User: What are the target and the starting binder?

Model: The target is a LAGLIDADG homing endonuclease domain-containing protein from Actinomycetota: MARRAGRLHVAGAMLYWAEGDKGSRNSARLTNSDPDLLVMFVRFLRTYFELPNEKLRVTCNLFADHLDRQVEIEQFWLDLLELPRTCLCKSSVNVYSKYSQKKRRNKLPYGTTRVGVNSTQVVQSIYGSIQEYGGFERPDWLD

The starting design is a 65-residue minibinder: SPAEKRKELKKEMKKLMYEVAKEIAPELFNDDDDDEEDDEKMDKKIDEFFEKLQKLKEEYDAAKQ

Here is the predicted structure of the unmutated complex.
């Protein structure tokens, strides 16, 4: 049990290092199409920061050809993450470039979804963990 | 060029971090029926991950401008 908690901390920090939004110091946000990664990120947040559901925000990013399924796609992500619809922000719709629209639809059946929390403390803790695990001393992070 | 080398190394480090996180996370969440052998296998994967990451980081630091 304790090793699994430690492994989840490593996994969440590494996931954030690889895929997390590093442009904000006030929000920790992950956008991805892979359900497993978003589940892992939410569990990481719940486990190590004791965040109530009311602090989590979900934004679905849909493509134009998803609009007929918008409610279904939104509910898929909410059910997967075990979050109520009150956590759902207004979904956004992206228009593909003219030449790649069909390929994105076929490869991303549920679009992408962003999960985040507005907390400077969470951001600072994640960055500190990344620095500790990666062996970075005050780095210019990933540049 | 050094800048192109650093960009490529950063991409490799991100890919490595993504692959390891993806690989270990499902096993952590799938249930508690894993035995001690699975735990030892996971610990070795994490150790190998950090060894590879350290080597890439050394190359990245060496390629600074």
């Amino acid at each position: 049990m304790a090793r699994r908690a430690g492994r989840l901390h490593v996994a969440g920090a590494m996931l954030y290092w690889a895929e997390g939004d590093k442009g904000s110091r006030n929000s920790a946000r992950l956008t991805n199409s892979d359900p497993d990664l978003l589940v892992m990120f939410v569990r990481f947040l719940r486990t190590y920061f004791e965040l109530p559901n009311e602090k989590l925000r979900v934004t679905c990013n849909l493509f134009a050809d998803h609009l007929d399924r918008q409610v279904e796609i939104e509910q898929f992500w909410l059910d997967l993450l075990e979050l109520p619809r009150t956590c759902l922000c207004k979904s956004s719709v992206n228009v593909y470039s003219k030449y790649s629209q069909k390929k994105r639809r076929n490869k991303l059946p549920y679009g992408t979804t962003r999960v985040g929390v507005n907390s400077t403390q969470v951001v600072q803790s994640i960055y500190g963990s990344i620095q500790e695990y990666g062996g970075f001393e005050r780095p210019d992070w990933l540049d | 060029s050094p800048a192109e080398k650093r960009k490529e190394l950063k991409k490799e480090m991100k890919k490595l971090m993504y692959e390891v996180a993806k690989e270990i996370a499902p096993e952590l969440f799938n249930d508690d029926d894993d035995d001690e052998e699975d735990d030892e296998k996971m610990d070795k994967k994490i150790d190998e991950f950090f060894e590879k990451l350290q080597k890439l980081k050394e190359e990245y630091d060496a390629a600074k401008q």

Every structure and binding effect described here comes from computation, not experiment.

User: What does the site look like?

Model: It is mostly helical. The target's Val10, Ala11, Met14, Leu15, Trp17 and Ala18 form a nonpolar stripe, flanked by Arg7, Asp34, Leu37 and a loop bearing Phe136. The binder lays two helices across it. Each mutant is compared with the reference, meaning the best design so far.

User: Should I expect Y60L to boost binding?

Model: No, expect a decline. The binder's Tyr60, on the second helix, has no steady target contact, and the mutant cannot be placed reliably, so the contacts offer no explanation.

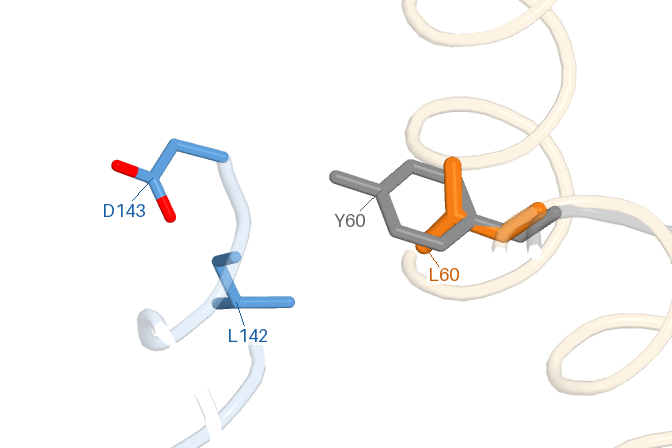
Y60L overlaid on the earlier pose near Leu142 and Asp143, with the old side chain gray, the new one orange and target residues blue. The close-ups each come from a single predicted structure, whose polar contacts are dashed; the discussion ignores those that don't recur across predictions.

User: Is K57E an upgrade over the reference?

Model: No, it's a predicted downgrade. The binder's Lys57, on the second helix, rests against the target's Phe136. Glutamate shortens the side chain and reverses its charge, but with no trustworthy pose, the cause is unclear.

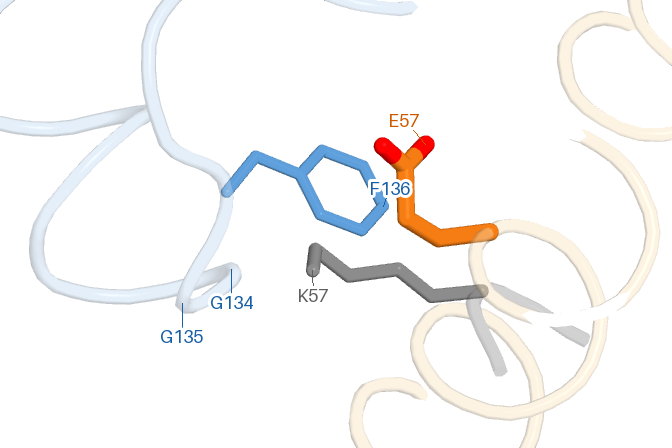
K57E beside the target's Gly134, Gly135 and Phe136.

User: Which direction does binding move with L53V and Y60W?

Model: Downward, in the prediction, and no dependable pose emerges. The binder's Leu53 touches the target's Trp17, which a shorter valine may not reach. The bulky tryptophan at 60 could equally be responsible.

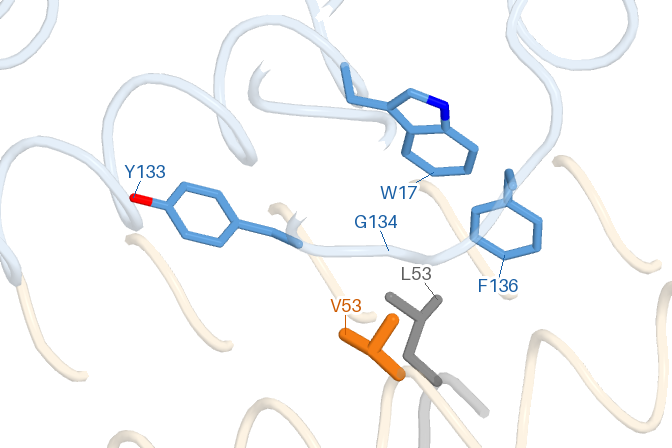
L53V near the target's Trp17, Tyr133 and Phe136.

User: Predict the outcome of Y18H and F49A on complex formation.

Model: Complex formation is predicted to be disfavoured, with the pose uncertain. The binder's Tyr18, on the first helix, lies against the target's Glu19 and Leu37, while its Phe49 covers the target's Met14. Both mutations shrink an aromatic side chain, so either could cost packing.

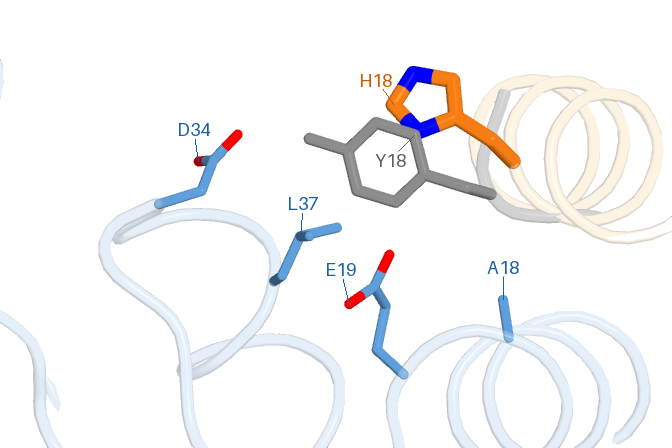
Y18H overlaid on the earlier pose near the target's Ala18, Glu19 and Leu37.

User: Is the K22Y mutant better, worse or the same as the reference?

Model: About the same, as modelled. The binder's Lys22 forms a salt bridge with the target's Asp34 and touches Leu37; tyrosine keeps neither contact. The binder's Ala21 also leaves the target's Leu15, but a new backbone hydrogen bond between binder Asp33 and target Arg4 may compensate. The starting design remains the reference.

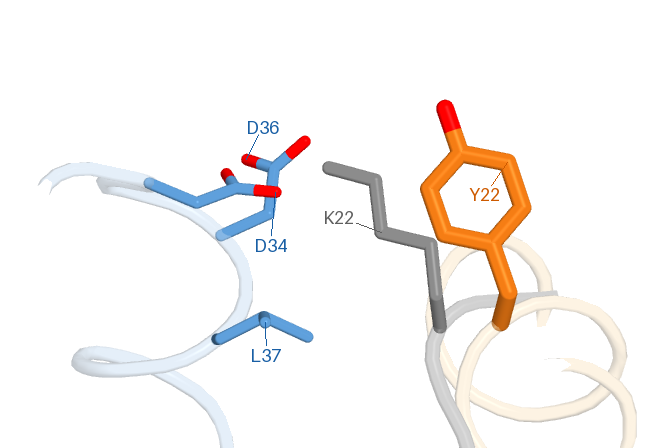
K22Y near the target's Asp34, Asp36 and Leu37.

User: Should I expect K14R, D39Q and Y60L together to boost binding?

Model: No, a decline is likely, and the binder has no convincing placement. Its Lys14 only grazes the target, but its Asp39 forms a salt bridge with the target's Arg7 that neutral glutamine cannot make. That may matter, although Y60L already fares worse alone.

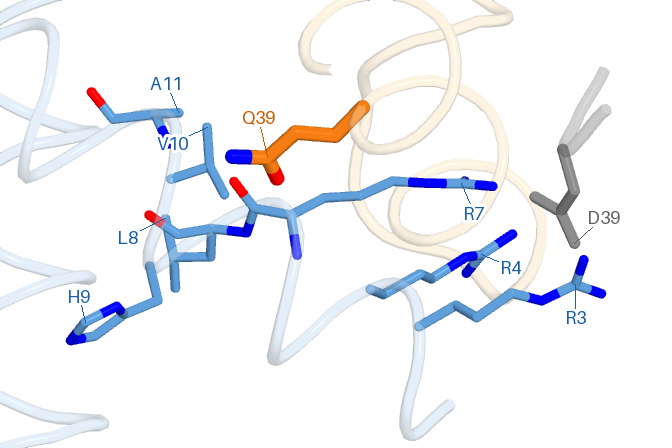
D39Q overlaid on the earlier pose near the target's Arg3, Arg4 and Arg7.

User: Is K14R with E27F and Q54H an upgrade?

Model: Yes, it's a predicted upgrade, and it becomes the reference. The binder's Arg14 settles against the target's Ala18, which lysine only brushes. Positions 27 and 54 have no steady contact before or after. Elsewhere, the binder's Tyr60 reaches the target's Phe136 and its Lys64 pairs with Asp140, while its Leu53 leaves Trp17 and its Asp39 loses a backbone hydrogen bond to Arg7. No single mutation can take the credit.

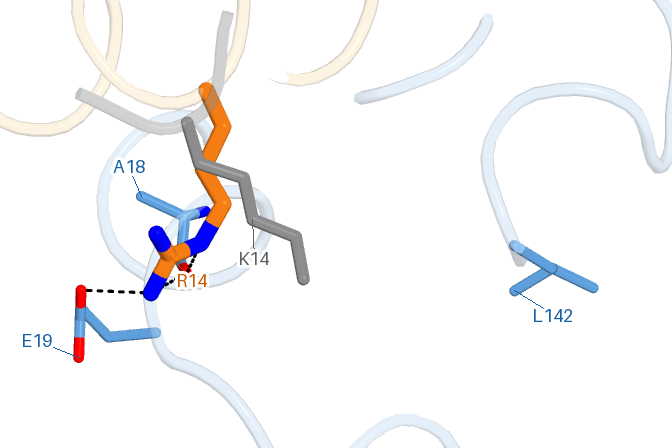
K14R beside the target's Ala18, Glu19 and Leu142.

User: Which direction does binding move with K57E on this reference?

Model: Nowhere; the prediction stays about flat, and lysine is kept. The binder's Lys57 touches the target's Phe136 and hydrogen-bonds to the Gly135 backbone. Glutamate loses that bond but lies against Gly134 and Phe136, and the binder's Tyr60 and Lys64 contacts disappear. The same mutation is a setback in the starting design, so its cost evidently depends on the surrounding sequence.

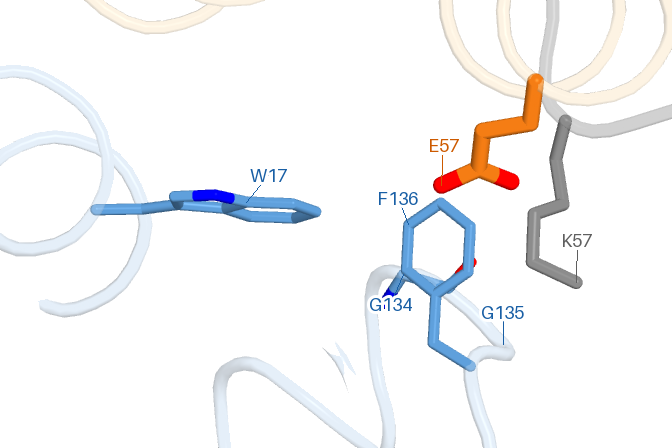
K57E near the target's Trp17, Gly134, Gly135 and Phe136.

User: Predict the outcome of M42E on complex formation.

Model: It is predicted to be disfavoured. The binder's Met42 leans on the target's Arg7, and glutamate keeps that contact while adding a salt bridge. The contacts alone don't explain the decline. Perhaps another negative charge is unwelcome so close to the binder's Asp39 and Asp43.

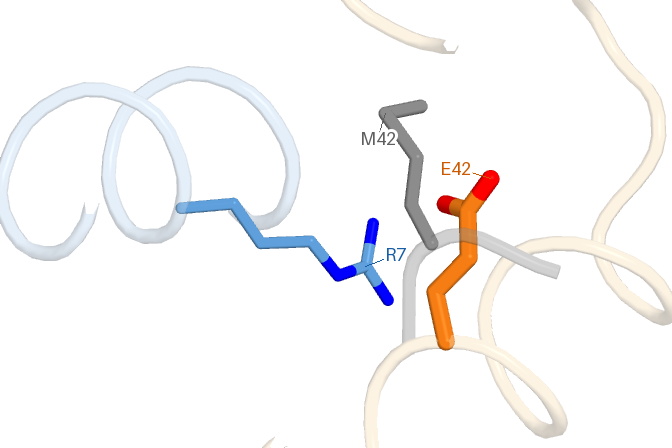
M42E beside the target's Arg7.

User: Is the mutant with D43L and Y60F better, worse or the same?

Model: Far worse, by prediction, with no reliable pose. Leucine cannot replace the salt bridge from the binder's Asp43 to the target's Arg7, while phenylalanine merely removes the hydroxyl from the binder's Tyr60, beside Phe136. The lost charge is the likelier cause, but it isn't isolated.

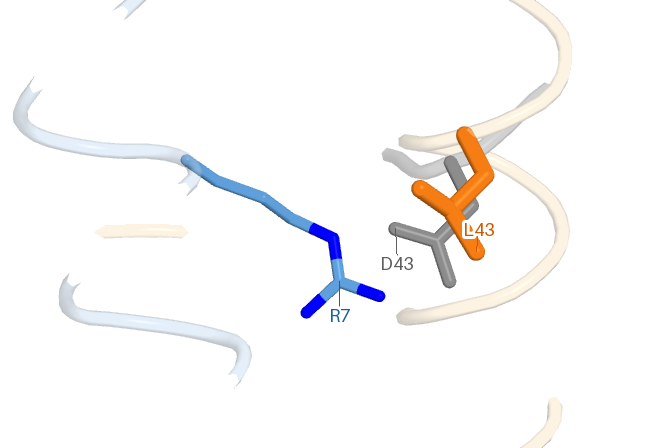
D43L beside the target's Arg7.

User: Should I expect Y18D to boost binding?

Model: No, expect a decline. The binder's Tyr18 spans the target's Ala18, Glu19 and Leu37. Aspartate keeps only the Ala18 packing and puts a negative charge near Glu19, which probably repels it. The binder's salt bridges to Asp34 and Asp140 also vanish, and new contacts with the target's Trp141, Met40 and Arg7 apparently don't make up the loss.

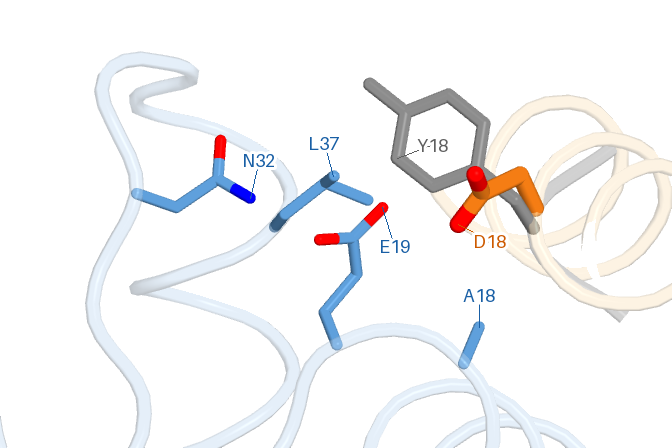
Y18D near the target's Ala18, Glu19, Asn32 and Leu37.

User: Is I24L with Y60L an upgrade over the reference?

Model: Yes, a predicted upgrade, and both mutations carry forward. The binder's Leu24 sits on the target's Ala11 as isoleucine does, and its Leu60 takes over tyrosine's contact with Phe136. Its Lys57 loses the hydrogen bond to Gly135. Leucine suits helices better than isoleucine and may fit more snugly, but the contacts show no clear source of the gain. Y60L, unfavourable alone in the starting design, is at least tolerated here.

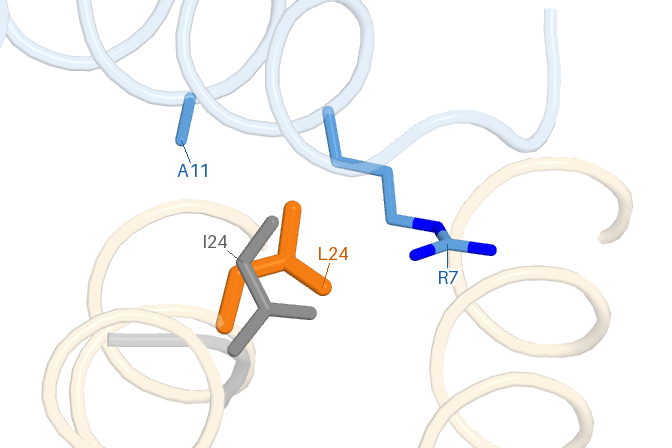
I24L near the target's Arg7 and Ala11.

User: Which direction does binding move with K10Y and L60Y?

Model: It is predicted to stay about level, so the reference stands. The binder's Lys10 only skims the target, whereas Tyr10 nestles against the target's Trp17, Phe136 and Trp141 and hydrogen-bonds to the tryptophans. Position 60 touches Phe136 either way. Other hydrogen bonds appear, but the binder's Met13 loses Trp17 and its Phe29 loses Met40. A busier interface need not score as a better one.

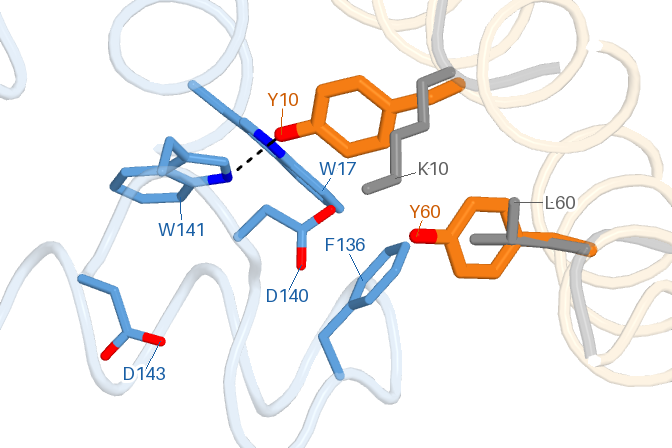
K10Y and L60Y near the target's Trp17, Phe136, Asp140 and Trp141.

User: Predict the outcome of D33N on complex formation.

Model: The model disfavours it. Position 33 lies in the binder's acidic loop, and neither residue contacts the target steadily, so the contacts give no reason. Weaker long-range attraction to the target's arginines is one possibility.

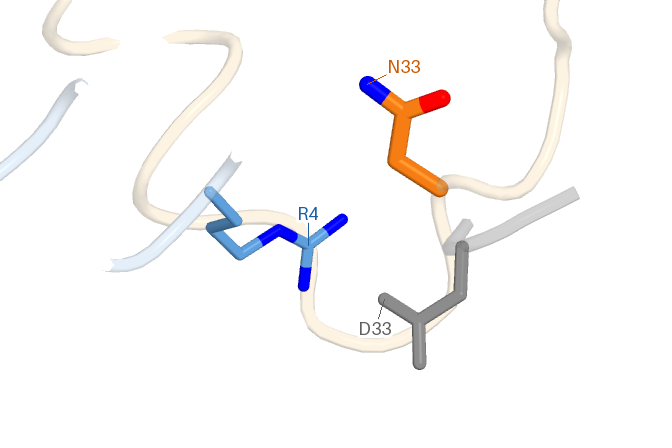
D33N near the target's Arg4.

User: Is the F29K mutant better, worse or the same?

Model: Better, as computed, and it becomes the reference. The binder's Phe29, at the end of the first helix, touches the target's Asp36, Val39, Met40 and Arg43. Lysine keeps Asp36 and Val39 and adds a salt bridge to Asp36, so a carbon chain with a positive tip seems to suit this partly acidic patch. The binder's Arg14 also gains a hydrogen bond to the target's Ala18 backbone, its Tyr18 touches Ala18, and its Ala25 meets Leu37.

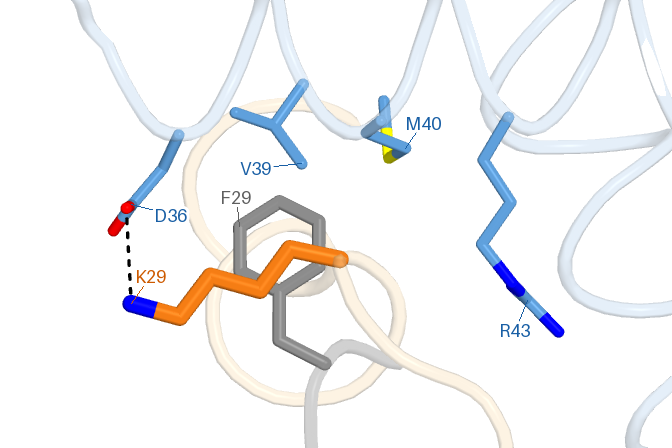
F29K beside the target's Asp36, Val39, Met40 and Arg43.

User: Should I expect M17E and A21K to boost binding?

Model: No, expect a steep decline, with no credible pose. The binder's Met17 lies on the target's Met14 and Trp17, and its small Ala21 fits against Leu15. Both mutations push charge into the nonpolar stripe, and lysine adds bulk, so either could be to blame.

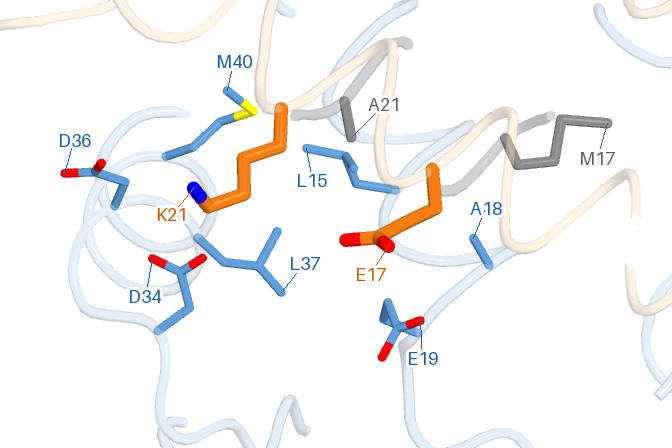
M17E and A21K near the target's Leu15, Ala18, Glu19 and Leu37.

User: Which design comes out best overall?

Model: The one carrying K14R, I24L, E27F, F29K, Q54H and Y60L. It is predicted to bind far better than the start, with a confidently modelled interface: SPAEKRKELKKEMRKLMYEVAKELAPFLKNDDDDDEEDDEKMDKKIDEFFEKLHKLKEELDAAKQ

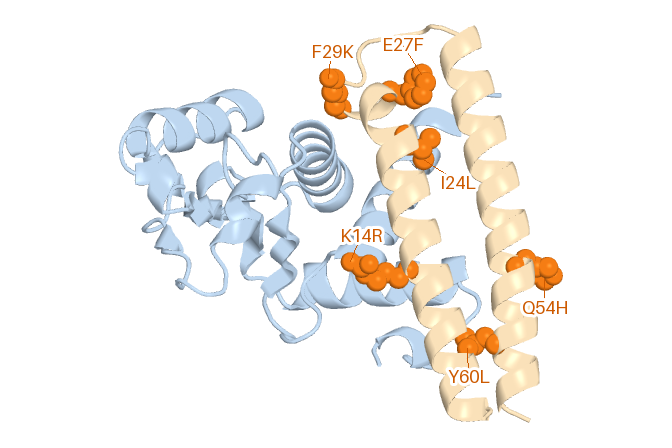
The final complex, with the target pale blue, the binder pale orange and side chains that differ from the start as orange spheres.

User: What does this target want from a binder?

Model: The predictions favor a nonpolar centre. Binder Met17 and Phe49 cover the target's Met14, Ala21 fits against Leu15, Leu24 meets Ala11, and Phe50 lies on Val10 and Tyr133. A large aromatic at binder position 18 reaches the target's Leu37, and leucine or tyrosine at 60 can meet Phe136.

Around the rim, they favor matched charges. Binder Asp39, Asp43 and Asp47 face the target's Arg7 or Arg3, while binder Arg14, Lys29 and Lys64 pair with the target's Glu19, Asp36 and Asp140, respectively. Lys29 has the clearest support, since its gain comes from a lone mutation; the salt bridge from binder Lys22 appears dispensable.

They disfavor aspartate at binder position 18, glutamate at 42 and asparagine at 33. Charges at 17 and 21, or neutral residues at 39 and 43, also look risky, although that evidence comes only from combined mutations. Positions 57 and 60 depend on context, so they need checking again whenever the rest of the binder changes.